The target is a LysR-family transcriptional regulator from Pseudomonadota. Its binding site centres on a helix, a neighbouring strand and the loops around them.

Target sequence: MELRQLRYFLVLAEELHFSRAAQRLSISQPPLSVAIRQLEEELGAQLFERTSKEVRLTAAGKHLRVQAQDIMEQAQRVRQDMRAIADGVQGRIRLGFVGSAIYRGLPEALESFRARHPLVRIDMLELNSAEQIAGLQQERLDLGLLHATRPAPGLQSHTLVSEPFMACLPAGHALAGQRTLQVRQLAGERMVLFSRQVSPDYHQQIWQICQSEGFTPDLHHEVRHWLSVLSMVSLDQGVSLVPSCLQRVGFPGLAFVPIQGRHPQSQMQAMWHPGHVQPLVESLLAHLRDSVRRLGQQP

Starting minibinder, 70 residues: MTEKERKEIALLYRAALKEALKLKKDFPKLKEITYKIEISTDTISVTLYVEYKDGTVIIVDKKRKIRYEN

A model of the two together, with the target as the first chain:
């Protein structure tokens, strides 16, 4: 298995069209097709499904795409690290974050941190909460920004944000125009939520809220990113319960309605492995706290 | 990433998902959506990887040229 084969695979996975992929690679189509077949034979699985209308990734192809992208990124990081050593880079932070962090002060914290630490590289990975916990425990991440109410085993945390959940509805939904709603009014609706594997604490909080209102949520679609939740709701594929900060995304076709009653709060935590806290991680945490404080002081 | 870039990413994401849902008409349950965002000097690209519980993966790419005003 060669990096060239993985590169050809990744380009085809993006284009989903052999002749367009070949053009992008500046090769003819036969060597691309041969390389893909050789890769499939070596790995013992079909990577693409071909119909009369289109080319699609198989389940194996989807898995390889993630792994191949990681391999190619690692190779590029090696080259970047060699250049950084030559250029005098003085540190690296591997930062995981959930998509809601963008609306909870992360961009502002990065701006101020980079101004103070211009020779430090921040490697950013958008990851769900479960992936971040695994990465922190395995020391593949230095700091995580995630949805949790308590530390995971072997990790320490600091709560950066605590805010209410809101109902997220298609703009045309019958309840979209209400000032507030009772969560029981969502009984029987299809719900777009994270699975328990993706975010155990969010899942537990949502089940708690729904069960306190007399129903079990109908988990119709499982997703792993907030943009997926918002997009699915905007396309009339269900309703959701989301942290109030997601109103700042400015997503078309949605209504956000406060829920009545006393319910658990949505929390974003900074999380880290206590045996590997570095001064740069502590500095970034300070910038995050400052940024969250300033954002909370805005009208 | 700027507020303009965040808004454009959201619009591209929604457009890509809309296309992916049209391509899979039997309305199966989703298992997972992953994505990639690339920002160059004048282009934002969003690629969605939409996996259904039947094992099918549909990939949709959307791009838009943007201009930054000074």

All structures and outcomes here come from computational prediction, with nothing measured in a lab. Each round makes substitutions in the current lead, the best binder so far, and is compared with it.

## Round 1: L17M and E32D

Do L17M and E32D weaken the interaction with the target?

Prediction: No, the modelled interaction tightens.

On the binder's first helix, Met17 rests against target Ser231, Met232 and Leu235, as leucine does. On its first strand, the shorter Asp32 keeps the salt bridge to target Arg224 but gives up the packing. Binder Leu21 also gains contact with target Met232. Flexible methionine may fit this patch better, though neither substitution is tested alone. Both carry forward.

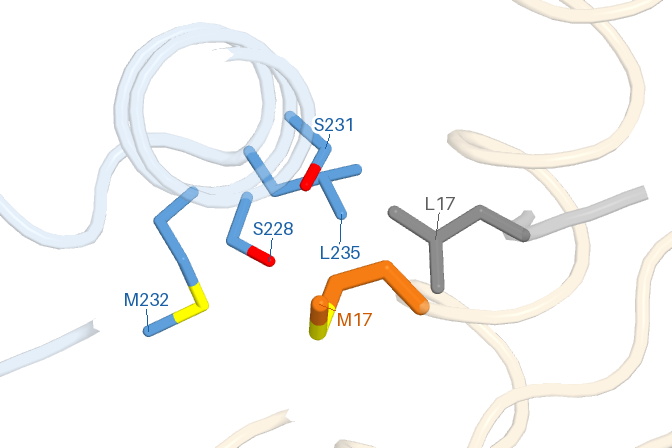
L17M beside target Ser228, Ser231, Met232 and Leu235, with the old side chain gray, the new one orange and target residues blue. Throughout, dashed lines are the polar contacts of just the one model drawn; the text counts only contacts that most of the models share.

## Round 2: K29R

What verdict would you give K29R for binding the target?

Prediction: Neutral; computed binding is flat.

Lysine and arginine at this binder loop position both lie against target His220. Both are long and positively charged, which probably makes them interchangeable here. The current lead keeps Lys29.

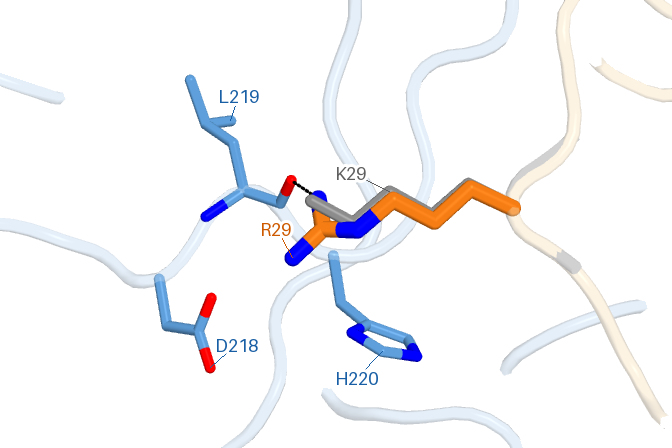
K29R near target Asp218, Leu219 and His220, with the old binder laid onto the new pose.

## Round 3: D61E

If we swap in D61E, does the binder hold onto the target any differently?

Prediction: Not really; the expected hold is about the same.

Neither acid makes steady target contact from this spot on the binder's third strand, so the extra length seems to offer little. Asp61 stays.

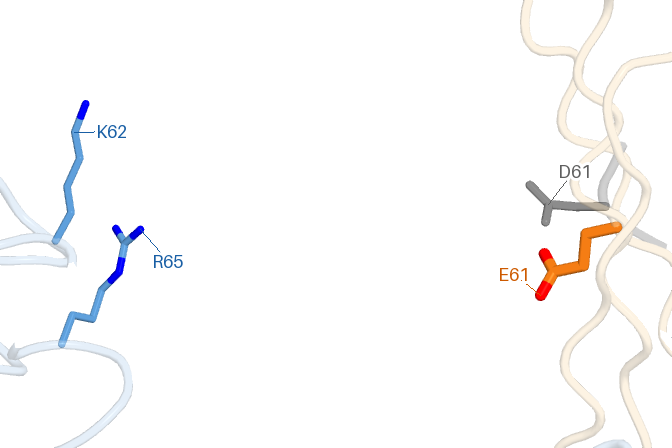
D61E with target Lys62 and Arg65.

## Round 4: Y35E

Does Y35E weaken the interaction between binder and target?

Prediction: No, the interaction is predicted to strengthen.

Binder Tyr35 packs against target His225 and hydrogen-bonds to target Glu126. Glu35 keeps the packing but trades the hydrogen bond for a close approach of like charges, and binder Leu11 loses its packing against target Pro252. These changes look costly and do not explain the gain. Y35E joins the current lead.

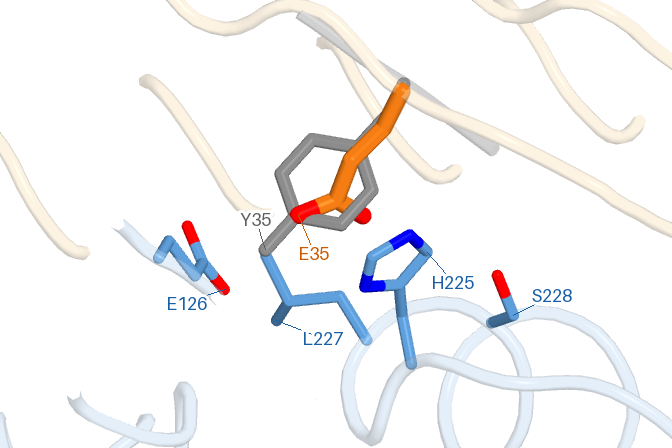
Y35E among target Glu126, His225, Leu227 and Ser228, with the old binder overlaid on the new pose.

## Round 5: A10I and R64N

What verdict would you give A10I together with R64N?

Prediction: Strongly unfavourable; expected binding falls sharply.

In the current lead, binder Ala10 sits against target Phe251, while binder Arg64 has no lasting target contact. The variant cannot be placed reliably on the target, so there are no new contacts to interpret or to single out either substitution. Both are set aside.

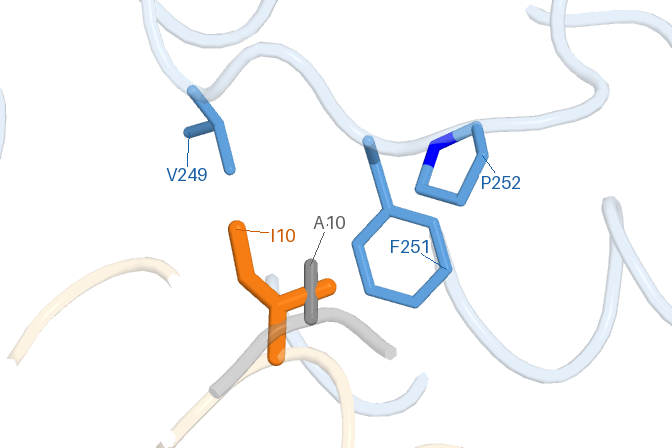
A10I with target Val249, Phe251 and Pro252.

## Round 6: K29R and K63V

With K29R and K63V swapped in, does the binder hold on any differently?

Prediction: Yes, it loses much of its modelled hold.

The binder shifts, and its residue 29 leaves target His220. Binder Tyr13 loses a hydrogen bond to the backbone of target Ser228 and its packing against Ser231, while binder Leu30 stops packing against target His221. New contacts, including a salt bridge from binder Arg6 to target Glu108, apparently cannot compensate.

Since K29R alone is neutral in round 2, suspicion falls on K63V or the pairing, although neither residue at 63 steadily touches the target. The current lead stands.

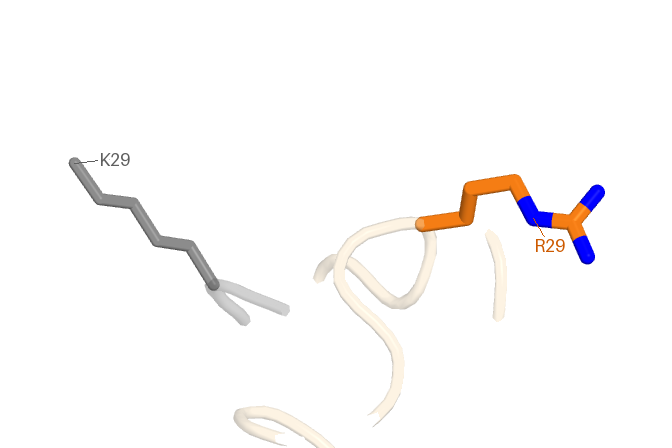
K29R with the old binder laid onto the new pose and no target residue close enough to draw.

## Round 7: I33V

Does I33V weaken the interaction?

Prediction: No, the computed interaction becomes tighter.

On the binder's first strand, Ile33 contacts target Val223, whereas Val33 meets target Ser228. Next door, binder Asp32 gains a backbone-to-backbone hydrogen bond with target Glu222. Valine keeps the branched shape that suits a strand, and its smaller size may let the two backbones approach. I33V carries forward.

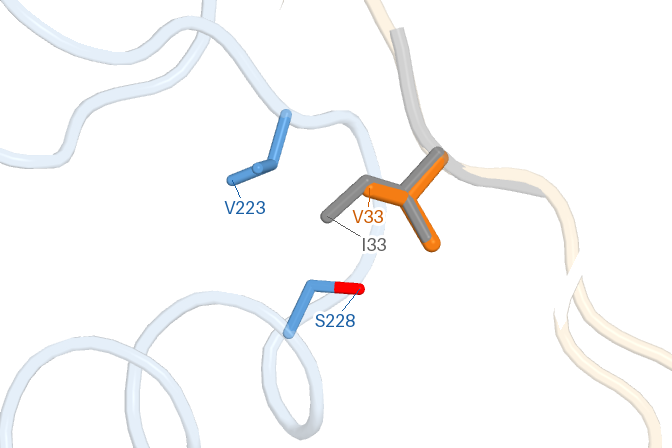
I33V beside target Val223 and Ser228, with the old binder overlaid on the new pose.

## Round 8: K18I and D32N

How would you judge K18I plus D32N for binding?

Prediction: Unfavourable; predicted binding goes down.

Binder residue 18 touches target Leu235 either way. Binder Asn32 retains the backbone bond to target Glu222 and the packing against Arg224, but its neutral amide cannot form the salt bridge. That loss is a plausible cause, though binder Leu21 also loses contact with Leu235 and K18I may contribute. Neither is kept.

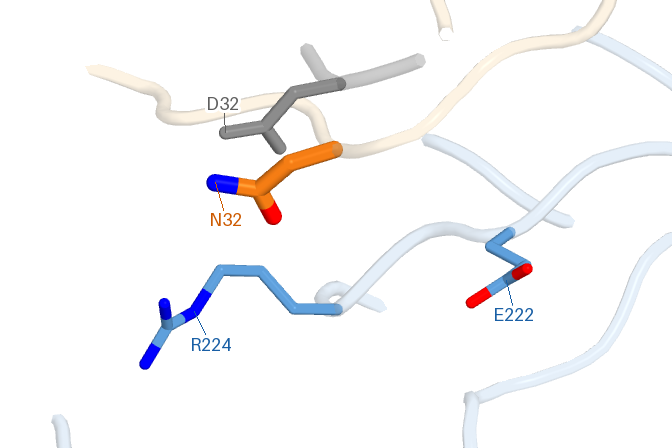
D32N with target Glu222 and Arg224.

## Round 9: L30P and K31P

If we swap in L30P and K31P, does the binder's hold change?

Prediction: Yes, the predicted hold is far weaker.

Binder Leu30 packs against target His221 and Met232, and its backbone hydrogen-bonds to His221 and Glu222. Pro30 touches target His220 and His221 but loses Met232 and those bonds. Binder residue 31 only grazes Glu222 in either form, and binder Asp32 loses its backbone bond to that residue.

Proline lacks a backbone NH and restricts chain geometry, so the pair probably spoils the fit along the target strand. Both are dropped.

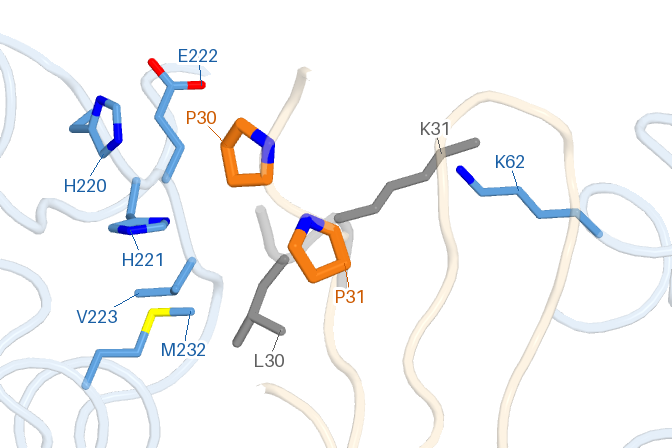
L30P and K31P with target Lys62, His220, His221, Glu222, Val223 and Met232.

## Round 10: R6E

Does R6E weaken the interaction?

Prediction: No, the modelled interaction is essentially unaffected.

Binder Arg6 only brushes target Ile102 and Pro107, and Glu6 has no steady partner, which may be why reversing the charge matters little. Elsewhere, binder Ile59 gains target Leu16 while binder Leu21 loses target Leu235. Arg6 stays.

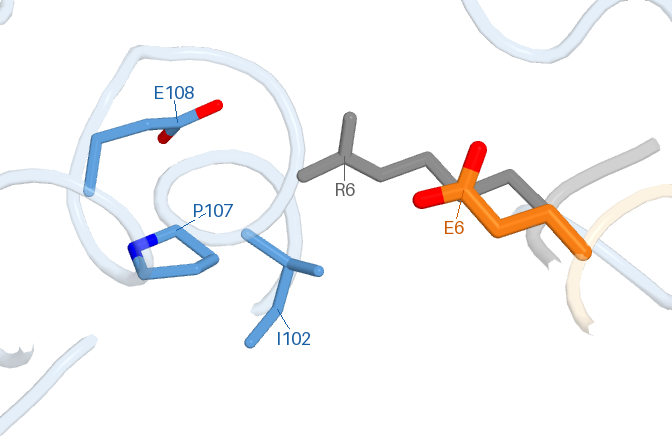
R6E near target Ile102, Pro107 and Glu108.

## Round 11: L11F, G55Y and V57M

What verdict would you give L11F, G55Y and V57M together?

Prediction: Very unfavourable; computed binding drops steeply.

Binder Leu11 lightly touches target Pro252, while Gly55 and Val57 on the binder's third strand make no steady target contact. The variant has no dependable bound arrangement. Added bulk or the loss of glycine's backbone freedom might disturb the fold, but the contacts cannot show this. None carries forward.

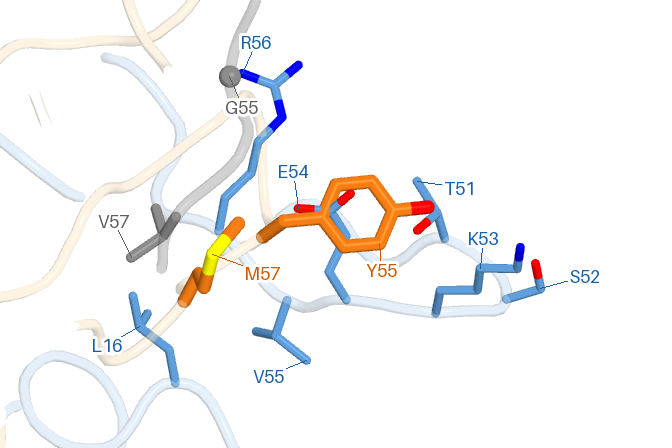
G55Y and V57M laid onto the earlier design's pose, near target Leu16 and Thr51 through Arg56.

## Round 12: E35Q

Does the E35Q variant hold onto the target any differently?

Prediction: Not really; the modelled hold is much as before.

Binder Gln35 lies against target His225 just as glutamate does, and binder Ile59 picks up contact with target Glu15. Negative charge therefore seems unnecessary for the gain in round 4. The current lead keeps Glu35.

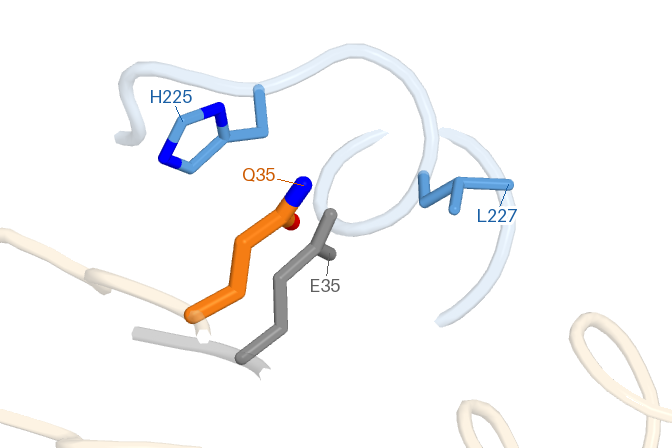
E35Q beside target His225 and Leu227.

## Round 13: K29M

Does K29M weaken the interaction?

Prediction: Yes, it greatly weakens the predicted interaction.

Binder Met29 still meets target His220, and binder Ile59 gains target Leu16, so the contacts leave the drop unexplained. Because arginine is tolerated and methionine is not, positive charge or polarity may matter in this loop. Lys29 stays.

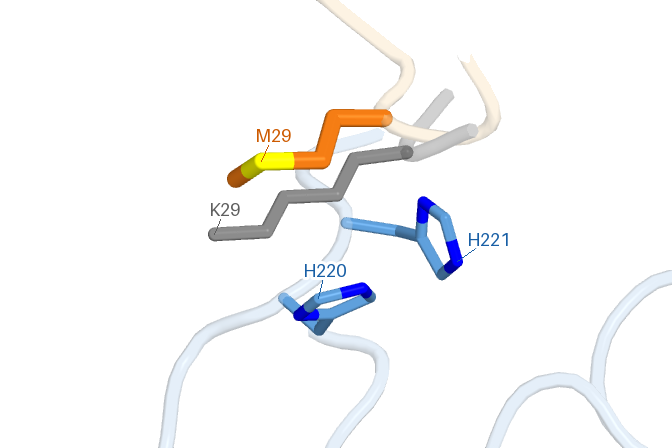
K29M with target His220 and His221.

## Round 14: A10I, L11I and K29R

What is your verdict on A10I, L11I and K29R together?

Prediction: Favourable; expected binding goes up.

Binder Ile10 keeps alanine's contact with target Phe251, Ile11 loses leucine's faint touch on target Pro252, and Arg29 stays against target His220. Binder Arg6 and Lys53 gain hydrogen bonds to the target backbone, at Val249 and Leu219 respectively.

Isoleucine may offer Phe251 more hydrophobic surface, but credit belongs to the group. Its acceptance here suggests that round 5 reflects R64N or that particular combination. All three substitutions carry forward.

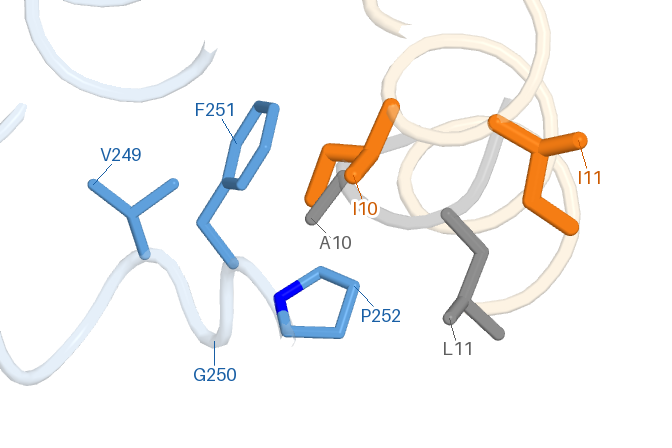
A10I and L11I beside target Val249, Gly250, Phe251 and Pro252.

## Round 15: E35Y and K53M

If we swap in E35Y and K53M, does the binder hold on differently?

Prediction: Yes, its computed hold is much weaker.

Binder Tyr35 regains its hydrogen bond to target Glu126 and still touches His225. Binder Met53, however, merely skims target Glu222, losing lysine's salt bridge there and its hydrogen bond to Leu219. Binder Arg6 also loses its bond to target Val249, while binder Arg29 gains one to the backbone of target His220.

Removing lysine's polar contacts probably hurts, and round 4 suggests that tyrosine does too. Neither substitution is kept.

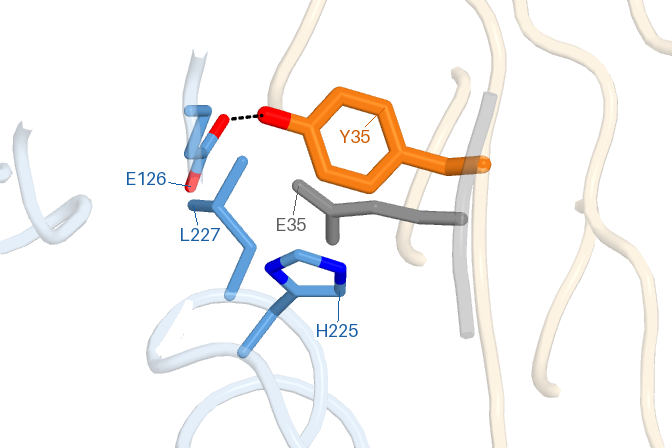
E35Y with target Glu126, His225 and Leu227.

## What the predictions favour

The best design comes from round 14 and carries A10I, L11I, L17M, K29R, E32D, I33V and Y35E. It is predicted to bind far better than the start, with a confidently modelled interface.

Final sequence: MTEKERKEIIILYRAAMKEALKLKKDFPRLKDVTEKIEISTDTISVTLYVEYKDGTVIIVDKKRKIRYEN

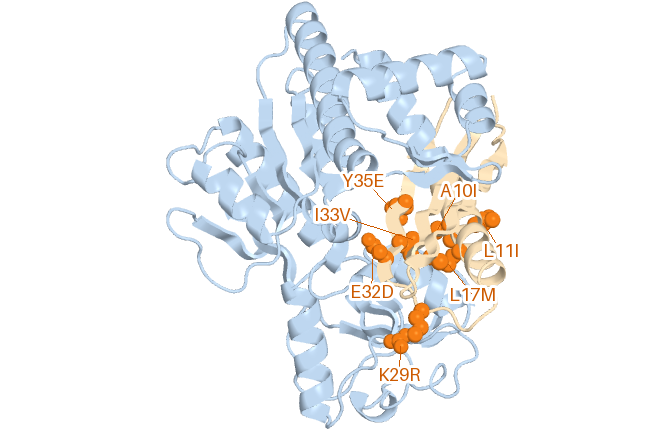
The final complex, with the target pale blue, the binder pale orange and side chains that differ from the start as orange spheres.

On the binder's helix, the predictions favour hydrophobic side chains: Ile10 against target Phe251, and Met17 and Leu21 against target Met232 and Leu235. Binder Tyr13 and Arg14, never varied, add packing and hydrogen-bond to target Ser228 and Ser234 respectively.

Around the target strand, they favour a binder backbone able to hydrogen-bond at Leu30 and Asp32, with a compact valine at 33. The preferred binder side chains nearby are an acid at 32 for target Arg224, lysine at 53 for target Glu222, lysine or arginine at 29 beside target His220, and glutamate or glutamine at 35 against target His225.

They disfavour methionine at binder position 29 and tyrosine at 35. Combined substitutions also caution against prolines at 30 and 31, removing the charges at 32 and 53, and nonconservative changes in the third strand, even at positions with no steady target contact.